# Side-chain substitutions in a minibinder against an Acidobacteriota four-helix bundle protein

## The starting design

The starting design was a 64-residue minibinder set against a four-helix bundle protein from an Acidobacteriota bacterium. All structures and binding outcomes described here were predicted by computer, and none was measured.

Target sequence: MARASFWLSHGSMGIKRLDDLVAFKEAVAFKVEVYALVRRSAGADRDFRYRDQLFDAASSVEANIAEGWRRFAAPDMIRFLRYATGSLEEARVRLLDGVDRGYFTREACDGALVHAARCGAATTNLIKSLERFRK

Starting binder sequence: DERLRRAIRRFLRETEDDSVLARRIRRAFDRNSPTSELREIVAAYFNAVEPSTPSARALAEAVR

A model of the two together, with the target as the first chain:
């Protein structure tokens, strides 16, 4: 808690610039919604393998976007954005698998899925923009 | 349009964004790219990055 607050205070200039990136904002919102869904489901929260795999996928979305943002060259940034797309698809599939397992209703997932869709669209558009102006 | 180029210059001086996206604006500006190209590159930037400073907001508005 205190260490996280310390880092935000001292490194916030770079984090603030990243926080303005639409794809990153949506990835964080998606992750937060996934955490909240699992916390509200005793079944999901007790299924450690399911929970850990879903959390790893959801957190990897924002991590890959953040890594790409700090890259110096467009090809490197594109590579990490593609990794983020892959993590997002995995997390979305695992979330919906939670509905199949009876951990969530499909309706309970709607908030997270909206952020996933927004994140996917923003990430895809960013990749296209980077490819267009690559030269 | 000199107004657009002044807005870009102000944004580039004040921005803390040194990403690939921001560097593309700087490169196009430094090369005296046509105004239509500058508008396109800046518009693409603000589709991805929300303006959070006065100069960024002014530039985003100028390309809308």
């Amino acid at each position: 808690m205190a260490r996280a607050s310390f880092w935000l205070s001292h490194g916030s200039m770079g984090i603030k610039r990243l926080d303005d990136l639409v794809a990153f904002k949506e990835a964080v919102a998606f992750k937060v919604e996934v955490y909240a869904l699992v916390r509200r489901s005793a079944g999901a929260d007790r299924d450690f393998r399911y929970r850990d795999q879903l959390f790893d996928a959801a957190s990897s979305v924002e991590a890959n976007i953040a890594e790409g943002w700090r890259r110096f060259a467009a090809p490197d940034m594109i590579r990490f954005l593609r990794y983020a797309t892959g993590s997002l698809e995995e997390a979305r599939v695992r979330l919906l698998d939670g509905v199949d397992r009876g951990y969530f209703t499909r309706e309970a997932c709607d908030g997270a899925l909206v952020h996933a869709a927004r994140c996917g669209a923003a990430t895809t558009n960013l990749i296209k923009s980077l490819e267009r102006f690559r030269k | 349009d000199e107004r657009l180029r002044r807005a870009i210059r102000r944004f580039l001086r004040e921005t803390e964004d040194d990403s690939v996206l921001a560097r593309r604006i700087r490169r196009a500006f430094d090369r005296n790219s046509p105004t239509s190209e500058l508008r396109e590159i800046v518009a693409a930037y603000f589709n991805a990055v929300e303006p959070s400073t006065p100069s960024a907001r002014a530039l985003a508005e100028a390309v809308r």

The binder's second helix lay across a largely nonpolar surface, with V20 against target F72, A73, A74 and M77, and L21 against target L126 and L130. Binder R23 hydrogen-bonded to the backbone of target F72, while binder R24, E40 and I41 surrounded target F133. In the preceding loop, binder D17 and S19 touched target W69. Binder A48, at the end of the third helix, and the following loop residues V49, E50 and S52 met target D20, V22 and K25.

Each variant was built from the best design then available, called the reference, and compared with it.

## E40->H/E50->D

Binder E40 formed a salt bridge with target R132 and touched F133, while binder E50 paired with target K25 and shared a backbone hydrogen bond with D20. Substituting histidine and aspartate was predicted to weaken binding greatly. The variant could not be placed reliably on the target, leaving the responsible substitution unidentified.

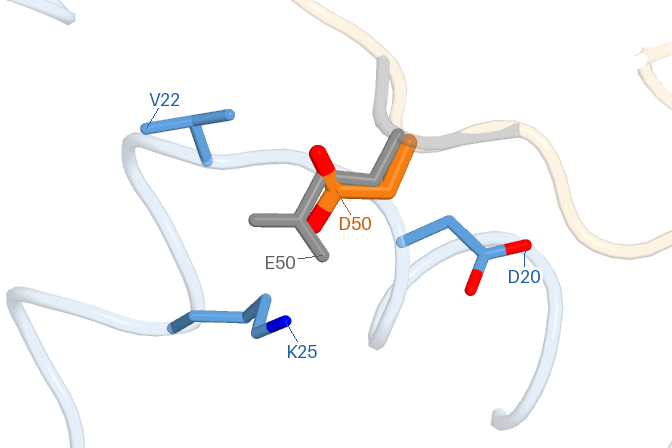
E50->D laid onto the earlier design's pose near target D20, V22 and K25, with the old side chain gray, the new one orange and target residues blue. In every panel, a dashed line is a polar contact in that particular model; the text counts only contacts that most of the models share.

## A22->V/R24->L

Two changes were made in the binder's second helix: A22->V, at a position without steady target contact, and R24->L, replacing an arginine that hydrogen-bonded to the backbone of target S129, L130 and F133. The predicted outcome was an improvement, and this variant became the reference.

Binder L24 and, newly, A44 rested against target F133, while binder V22 made no steady contact. Nonpolar packing around the ring may have outweighed the lost hydrogen bonds, although the valine could also have contributed.

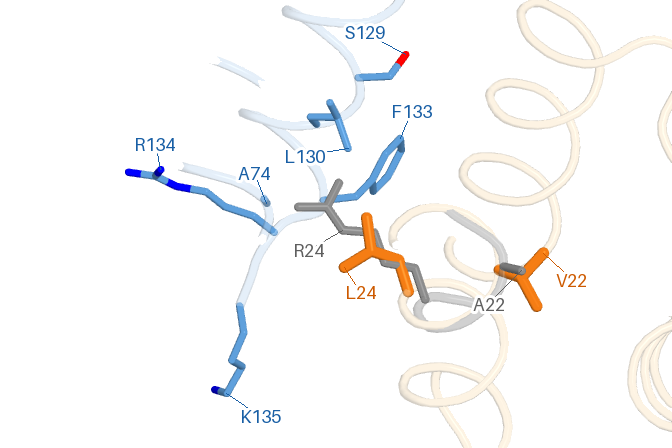
R24->L and A22->V with target A74, S129, L130, F133, R134 and K135.

## A48->D/E50->S

Binder A48 made a backbone hydrogen bond with target V22, and binder E50 bridged to target K25. Benchmarked against the reference, the A48->D/E50->S variant ranked far lower for predicted binding. No dependable arrangement emerged. Placing a charge beside a backbone pairing and removing the lysine's partner were both plausible costs.

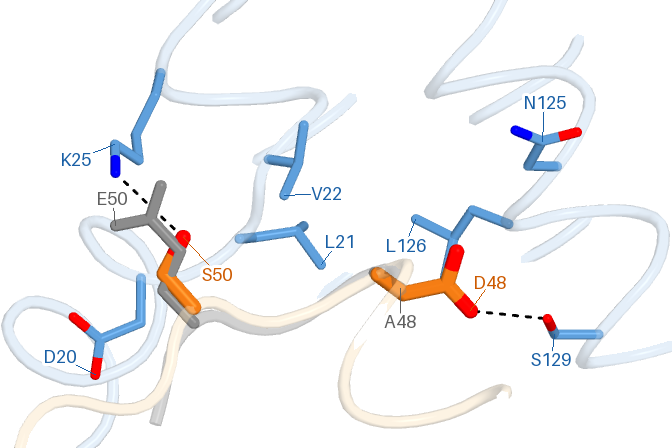
A48->D and E50->S among target D20, L21, V22, K25, N125, L126 and S129.

## L21->M/I41->E

Binder L21 lay against target W69, L126 and L130, and binder I41 against target F133. The computed effect of L21->M/I41->E was to weaken binding severely, and the binder's position became uncertain. A carboxylate would be a poor partner for the phenylalanine's face, but the more flexible methionine could not be excluded as a cause.

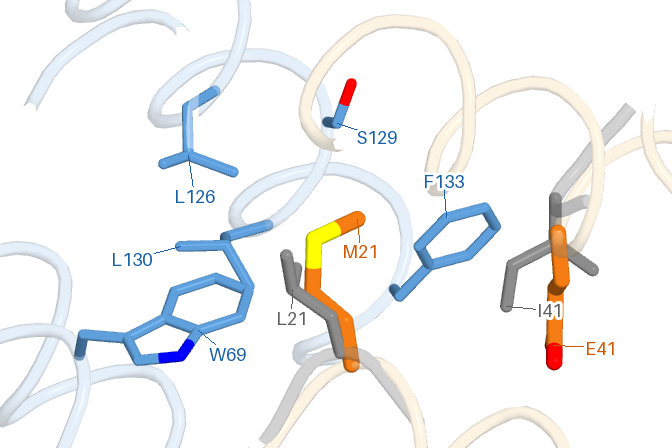
L21->M and I41->E with target W69, L126, S129, L130 and F133.

## R31->L/E50->P

Binder R31, in the second helix, sat near the like charge of target K135, while binder E50 engaged target D20 and K25. R31->L/E50->P was expected to weaken the complex considerably. The model settled on no clear placement. Proline lacks both a charge and a backbone amide hydrogen, which may have outweighed any relief of repulsion at position 31.

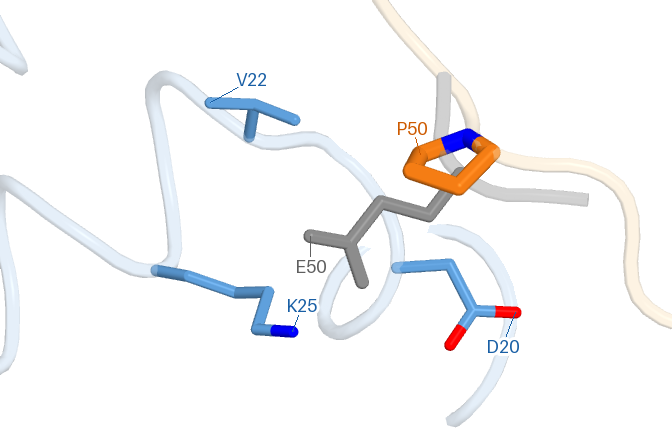
E50->P near target D20, V22 and K25.

## E16->D/L21->F

Binder E16, in a loop, formed a salt bridge with target R17, and binder L21 touched target W69, L126 and L130. Together, E16->D/L21->F pushed predicted binding upward, and both were carried forward.

The shorter D16 kept the salt bridge and also lay against the arginine. F21 met target L126, S129 and L130, while binder D17 lost contact with target W69. The ring perhaps filled this surface more fully, but neither substitution was tested alone.

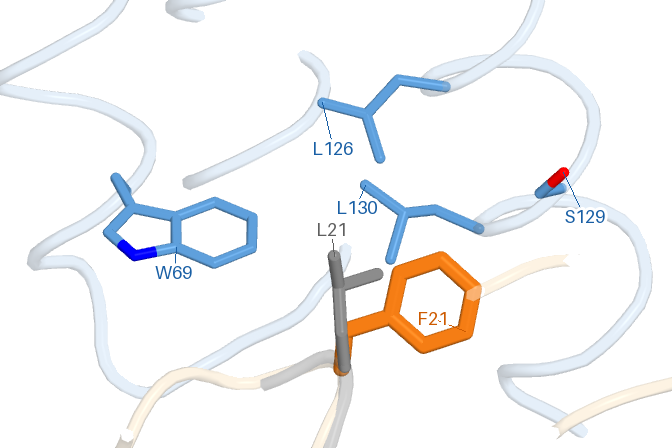
L21->F with target W69, L126, S129 and L130.

## F46->V

Binder F46, in the third helix, had no steady contact with the target. Valine here was predicted to strengthen binding and entered the reference. It made no steady contact either, so the interface offered no explanation; an effect on the binder's own packing was possible.

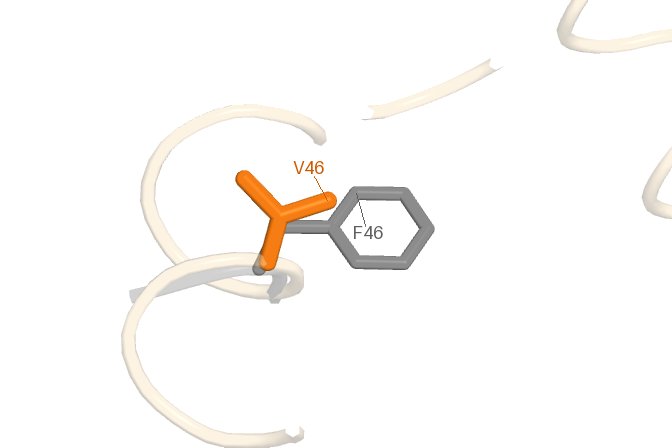
F46->V, with no target residue close enough to be drawn.

## I41->L/E50->R

Leucine replaced binder I41, which touched target F133, and arginine replaced binder E50, which lay against target V22 and paired with K25. The computed outcome was a steep decline.

L41 still touched the ring and R50 kept the backbone bond to target D20, but the salt bridge gave way to neighbouring positive charges. Binder R27 also lost its hydrogen bond to the backbone of target R134. Repulsion probably contributed, alongside any cost of the leucine.

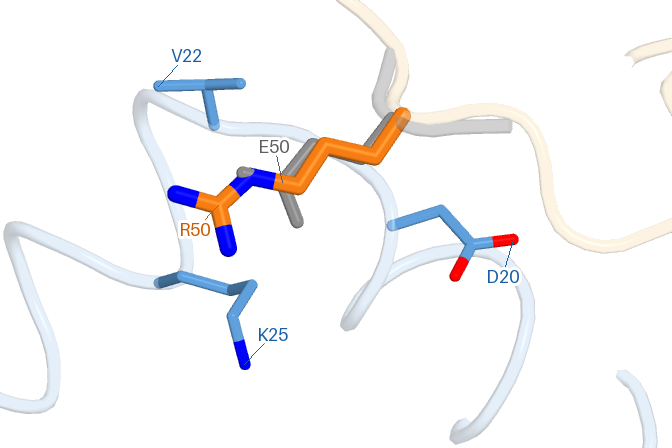
E50->R beside target D20, V22 and K25.

## E50->D

Binder E50, paired with target K25, was next shortened to aspartate on its own. This variant ranked about level with the reference for predicted binding and was not adopted.

D50 lost the packing against target V22 and K25 but preserved the salt bridge and the backbone bond to D20. Charge therefore seemed to matter more than length. This also cast suspicion on the histidine in E40->H/E50->D, although the background differed.

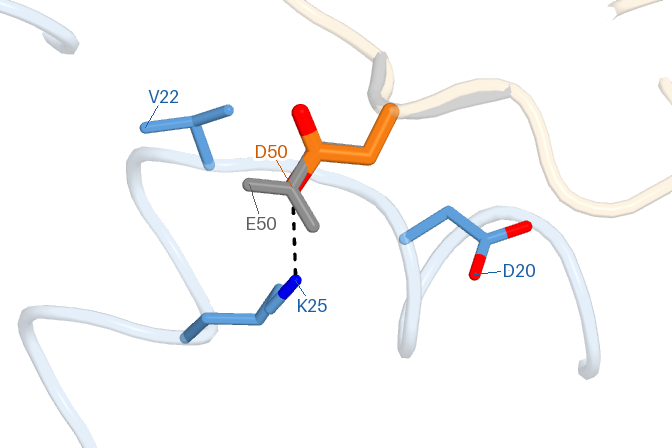
E50->D beside target D20, V22 and K25.

## E40->A/S52->T

Binder E40 paired with target R132 and touched F133, while binder S52 hydrogen-bonded to target R17 and D20. The modelled effect of E40->A/S52->T was to strengthen binding, giving a new reference.

A40 still touched target F133, so the salt bridge appeared dispensable. T52 retained both hydrogen bonds and added packing against target D20, plausibly through its extra methyl group, while binder E50 stopped packing against target V22 and K25. The gain could not be assigned to either substitution.

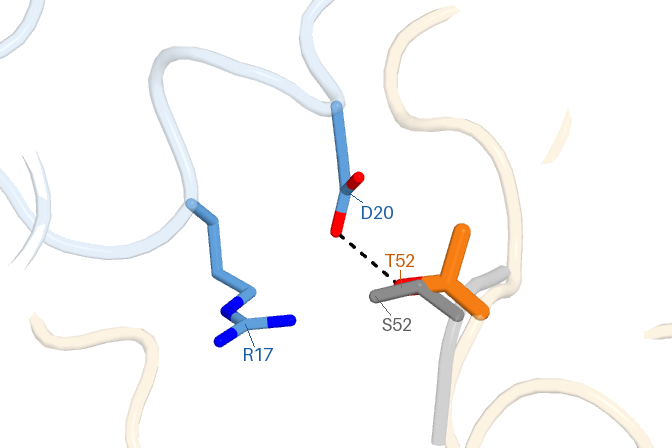
S52->T with target R17 and D20.

## V20->P/T52->S

Binder V20 nestled against target F72, A73, A74 and M77, and binder T52 against target D20. V20->P/T52->S was expected to leave the complex much weaker.

P20 exchanged target F72 for R71, and S52 kept its hydrogen bonds but lost its packing. Binder E50 regained packing against target K25, whereas binder R27 lost its bond to the backbone of target F133. Proline may have disturbed the start of the second helix, with the serine possibly adding to the loss.

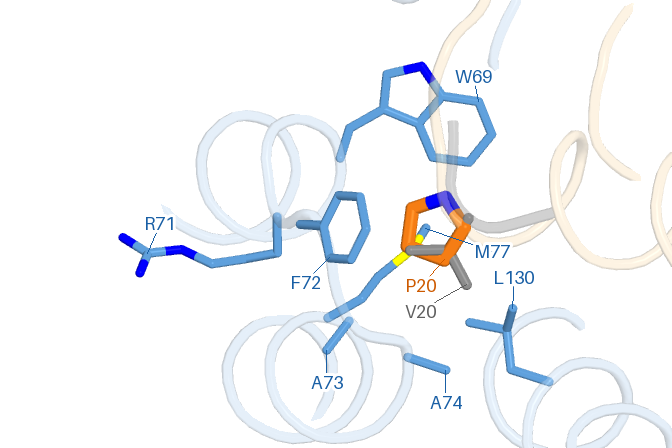
V20->P with target W69, R71, F72, A73, A74, M77 and L130.

## R27->F/A40->V

Binder R27, in the second helix, hydrogen-bonded to the backbone of target F133 and R134, and binder A40 touched the F133 side chain. R27->F/A40->V drove predicted binding sharply downward, leaving no trustworthy model of the complex. Either new side chain might have crowded this end of the target.

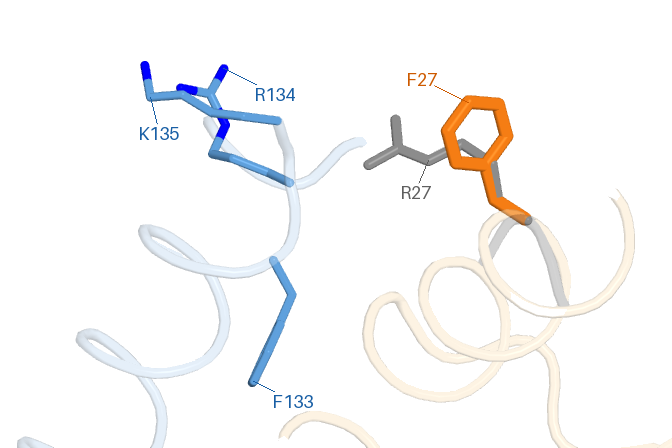
R27->F laid onto the earlier design's pose near target F133, R134 and K135.

## D16->R/D17->S

Binder D16 formed a salt bridge with target R17, and binder D17 lay against the same arginine. D16->R/D17->S was predicted to weaken binding greatly. The docking was too uncertain to read, but removing two negative charges and adding a positive one beside an arginine was a likely cause.

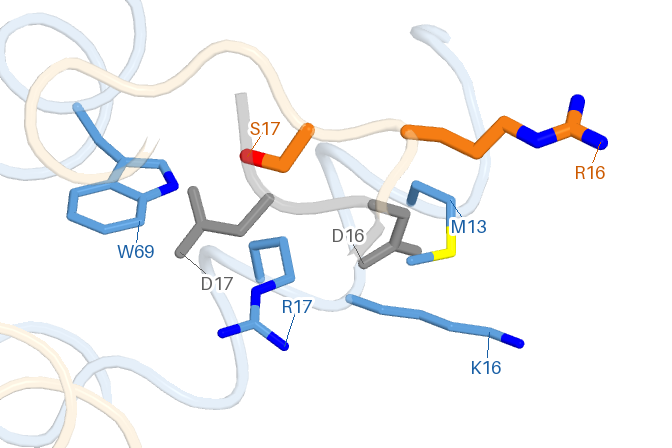
D16->R and D17->S near target M13, K16, R17 and W69.

## E50->K

Binder E50, the salt-bridge partner of target K25, was changed to lysine alone. The predicted outcome was a large decline. K50 retained the backbone bond and packing with target D20 but lost the salt bridge. Since aspartate had been tolerated, this isolated reversal supported a need for negative charge here.

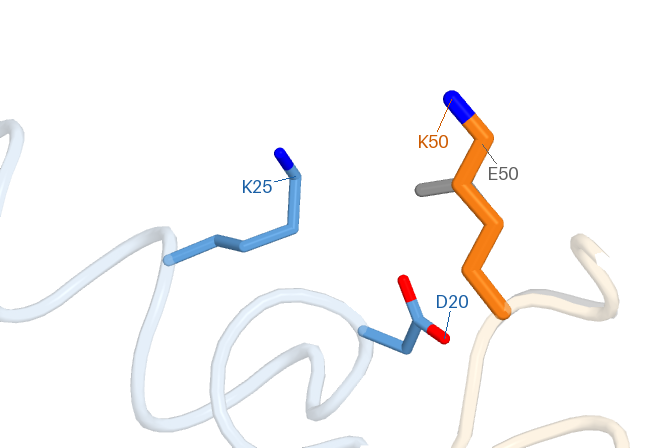
E50->K beside target D20 and K25.

## V20->W/I41->M

Binder V20 occupied the patch around target F72 and M77, and binder I41 touched target F133. Against the reference, V20->W/I41->M ranked far lower for computed binding.

M41 still met the ring, but W20 shifted to target W69, M77, L126 and L130. Binder R23 and R27 lost hydrogen bonds to the backbone of target F72 and F133, respectively, and binder L24 left target R134. Although binder D18 gained a bond to the backbone of target G14, the bulky indole may have displaced the helix; the methionine's share remained unknown.

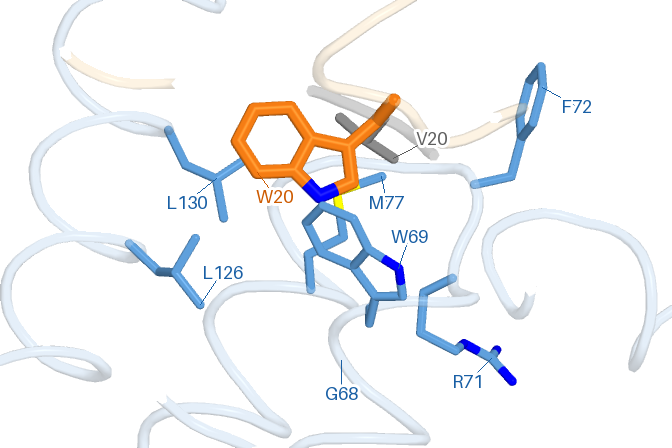
V20->W with target G68, W69, R71, F72, M77, L126 and L130.

## I41->L

Binder I41, lying against target F133, was exchanged for its isomer leucine. The modelled effect was weaker binding. L41 touched the same residue, so the contacts did not explain the loss, though isoleucine's branching may have fitted better. The decline was milder than for I41->L/E50->R, consistent with an added cost from that arginine.

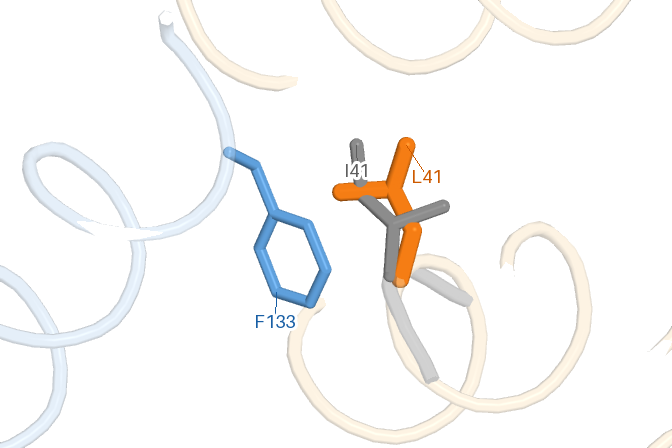
I41->L against target F133.

## R27->K

Binder R27 donated hydrogen bonds to the backbone of target F133 and R134. R27->K was expected to leave the complex essentially unchanged, and the reference was kept. K27 made no steady target contact, suggesting that these bonds contributed little and that their loss alone was unlikely to explain earlier declines.

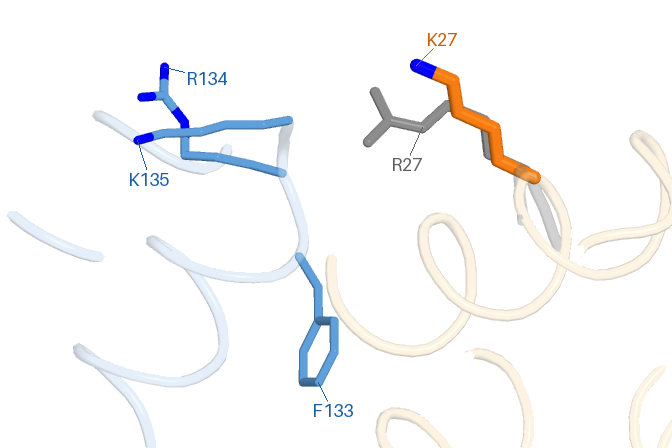
R27->K near target F133, R134 and K135.

## The final design

The best design was the reference established by E40->A/S52->T, which also carried E16->D, L21->F, A22->V, R24->L and F46->V. Its predicted binding was far better than that of the starting design, and its interface was modelled with confidence.

Final binder sequence: DERLRRAIRRFLRETDDDSVFVRLIRRAFDRNSPTSELRAIVAAYVNAVEPTTPSARALAEAVR

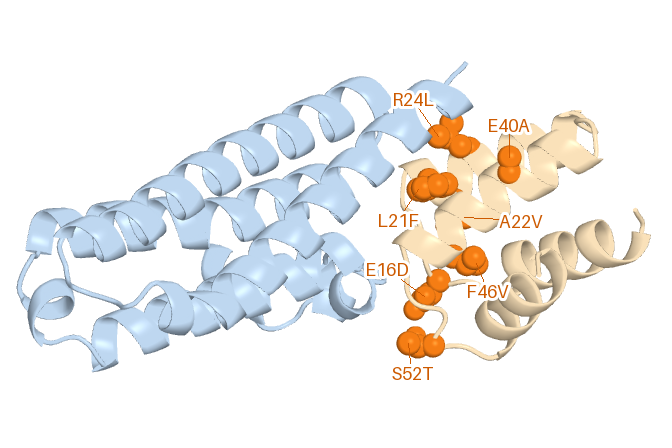
The final complex, with the target pale blue, the binder pale orange and side chains differing from the start as orange spheres.

## What the target favored

The predictions favored a nonpolar centre on the binder: compact V20 against target F72, A73, A74 and M77, aromatic F21 against target W69, L126 and S129, and L24, small A40 and I41 around target F133. Except for isoleucine over leucine at position 41, these preferences came from paired substitutions. Binder valine at position 46 was also favored, without touching the target.

Around this centre, they favored acidic binder residues at position 50, facing target K25, and probably at position 16, facing target R17. Binder T52 suited target R17 and D20, and every improved design retained the backbone bonds from binder A48 to target V22 and from binder R23 to target F72.

The clearest things to avoid in the binder were a positive charge at position 50 and leucine at 41. Paired variants also argued, less decisively, against proline or tryptophan at 20, histidine or valine at 40, glutamate at 41, aspartate at 48, proline at 50 and arginine at 16.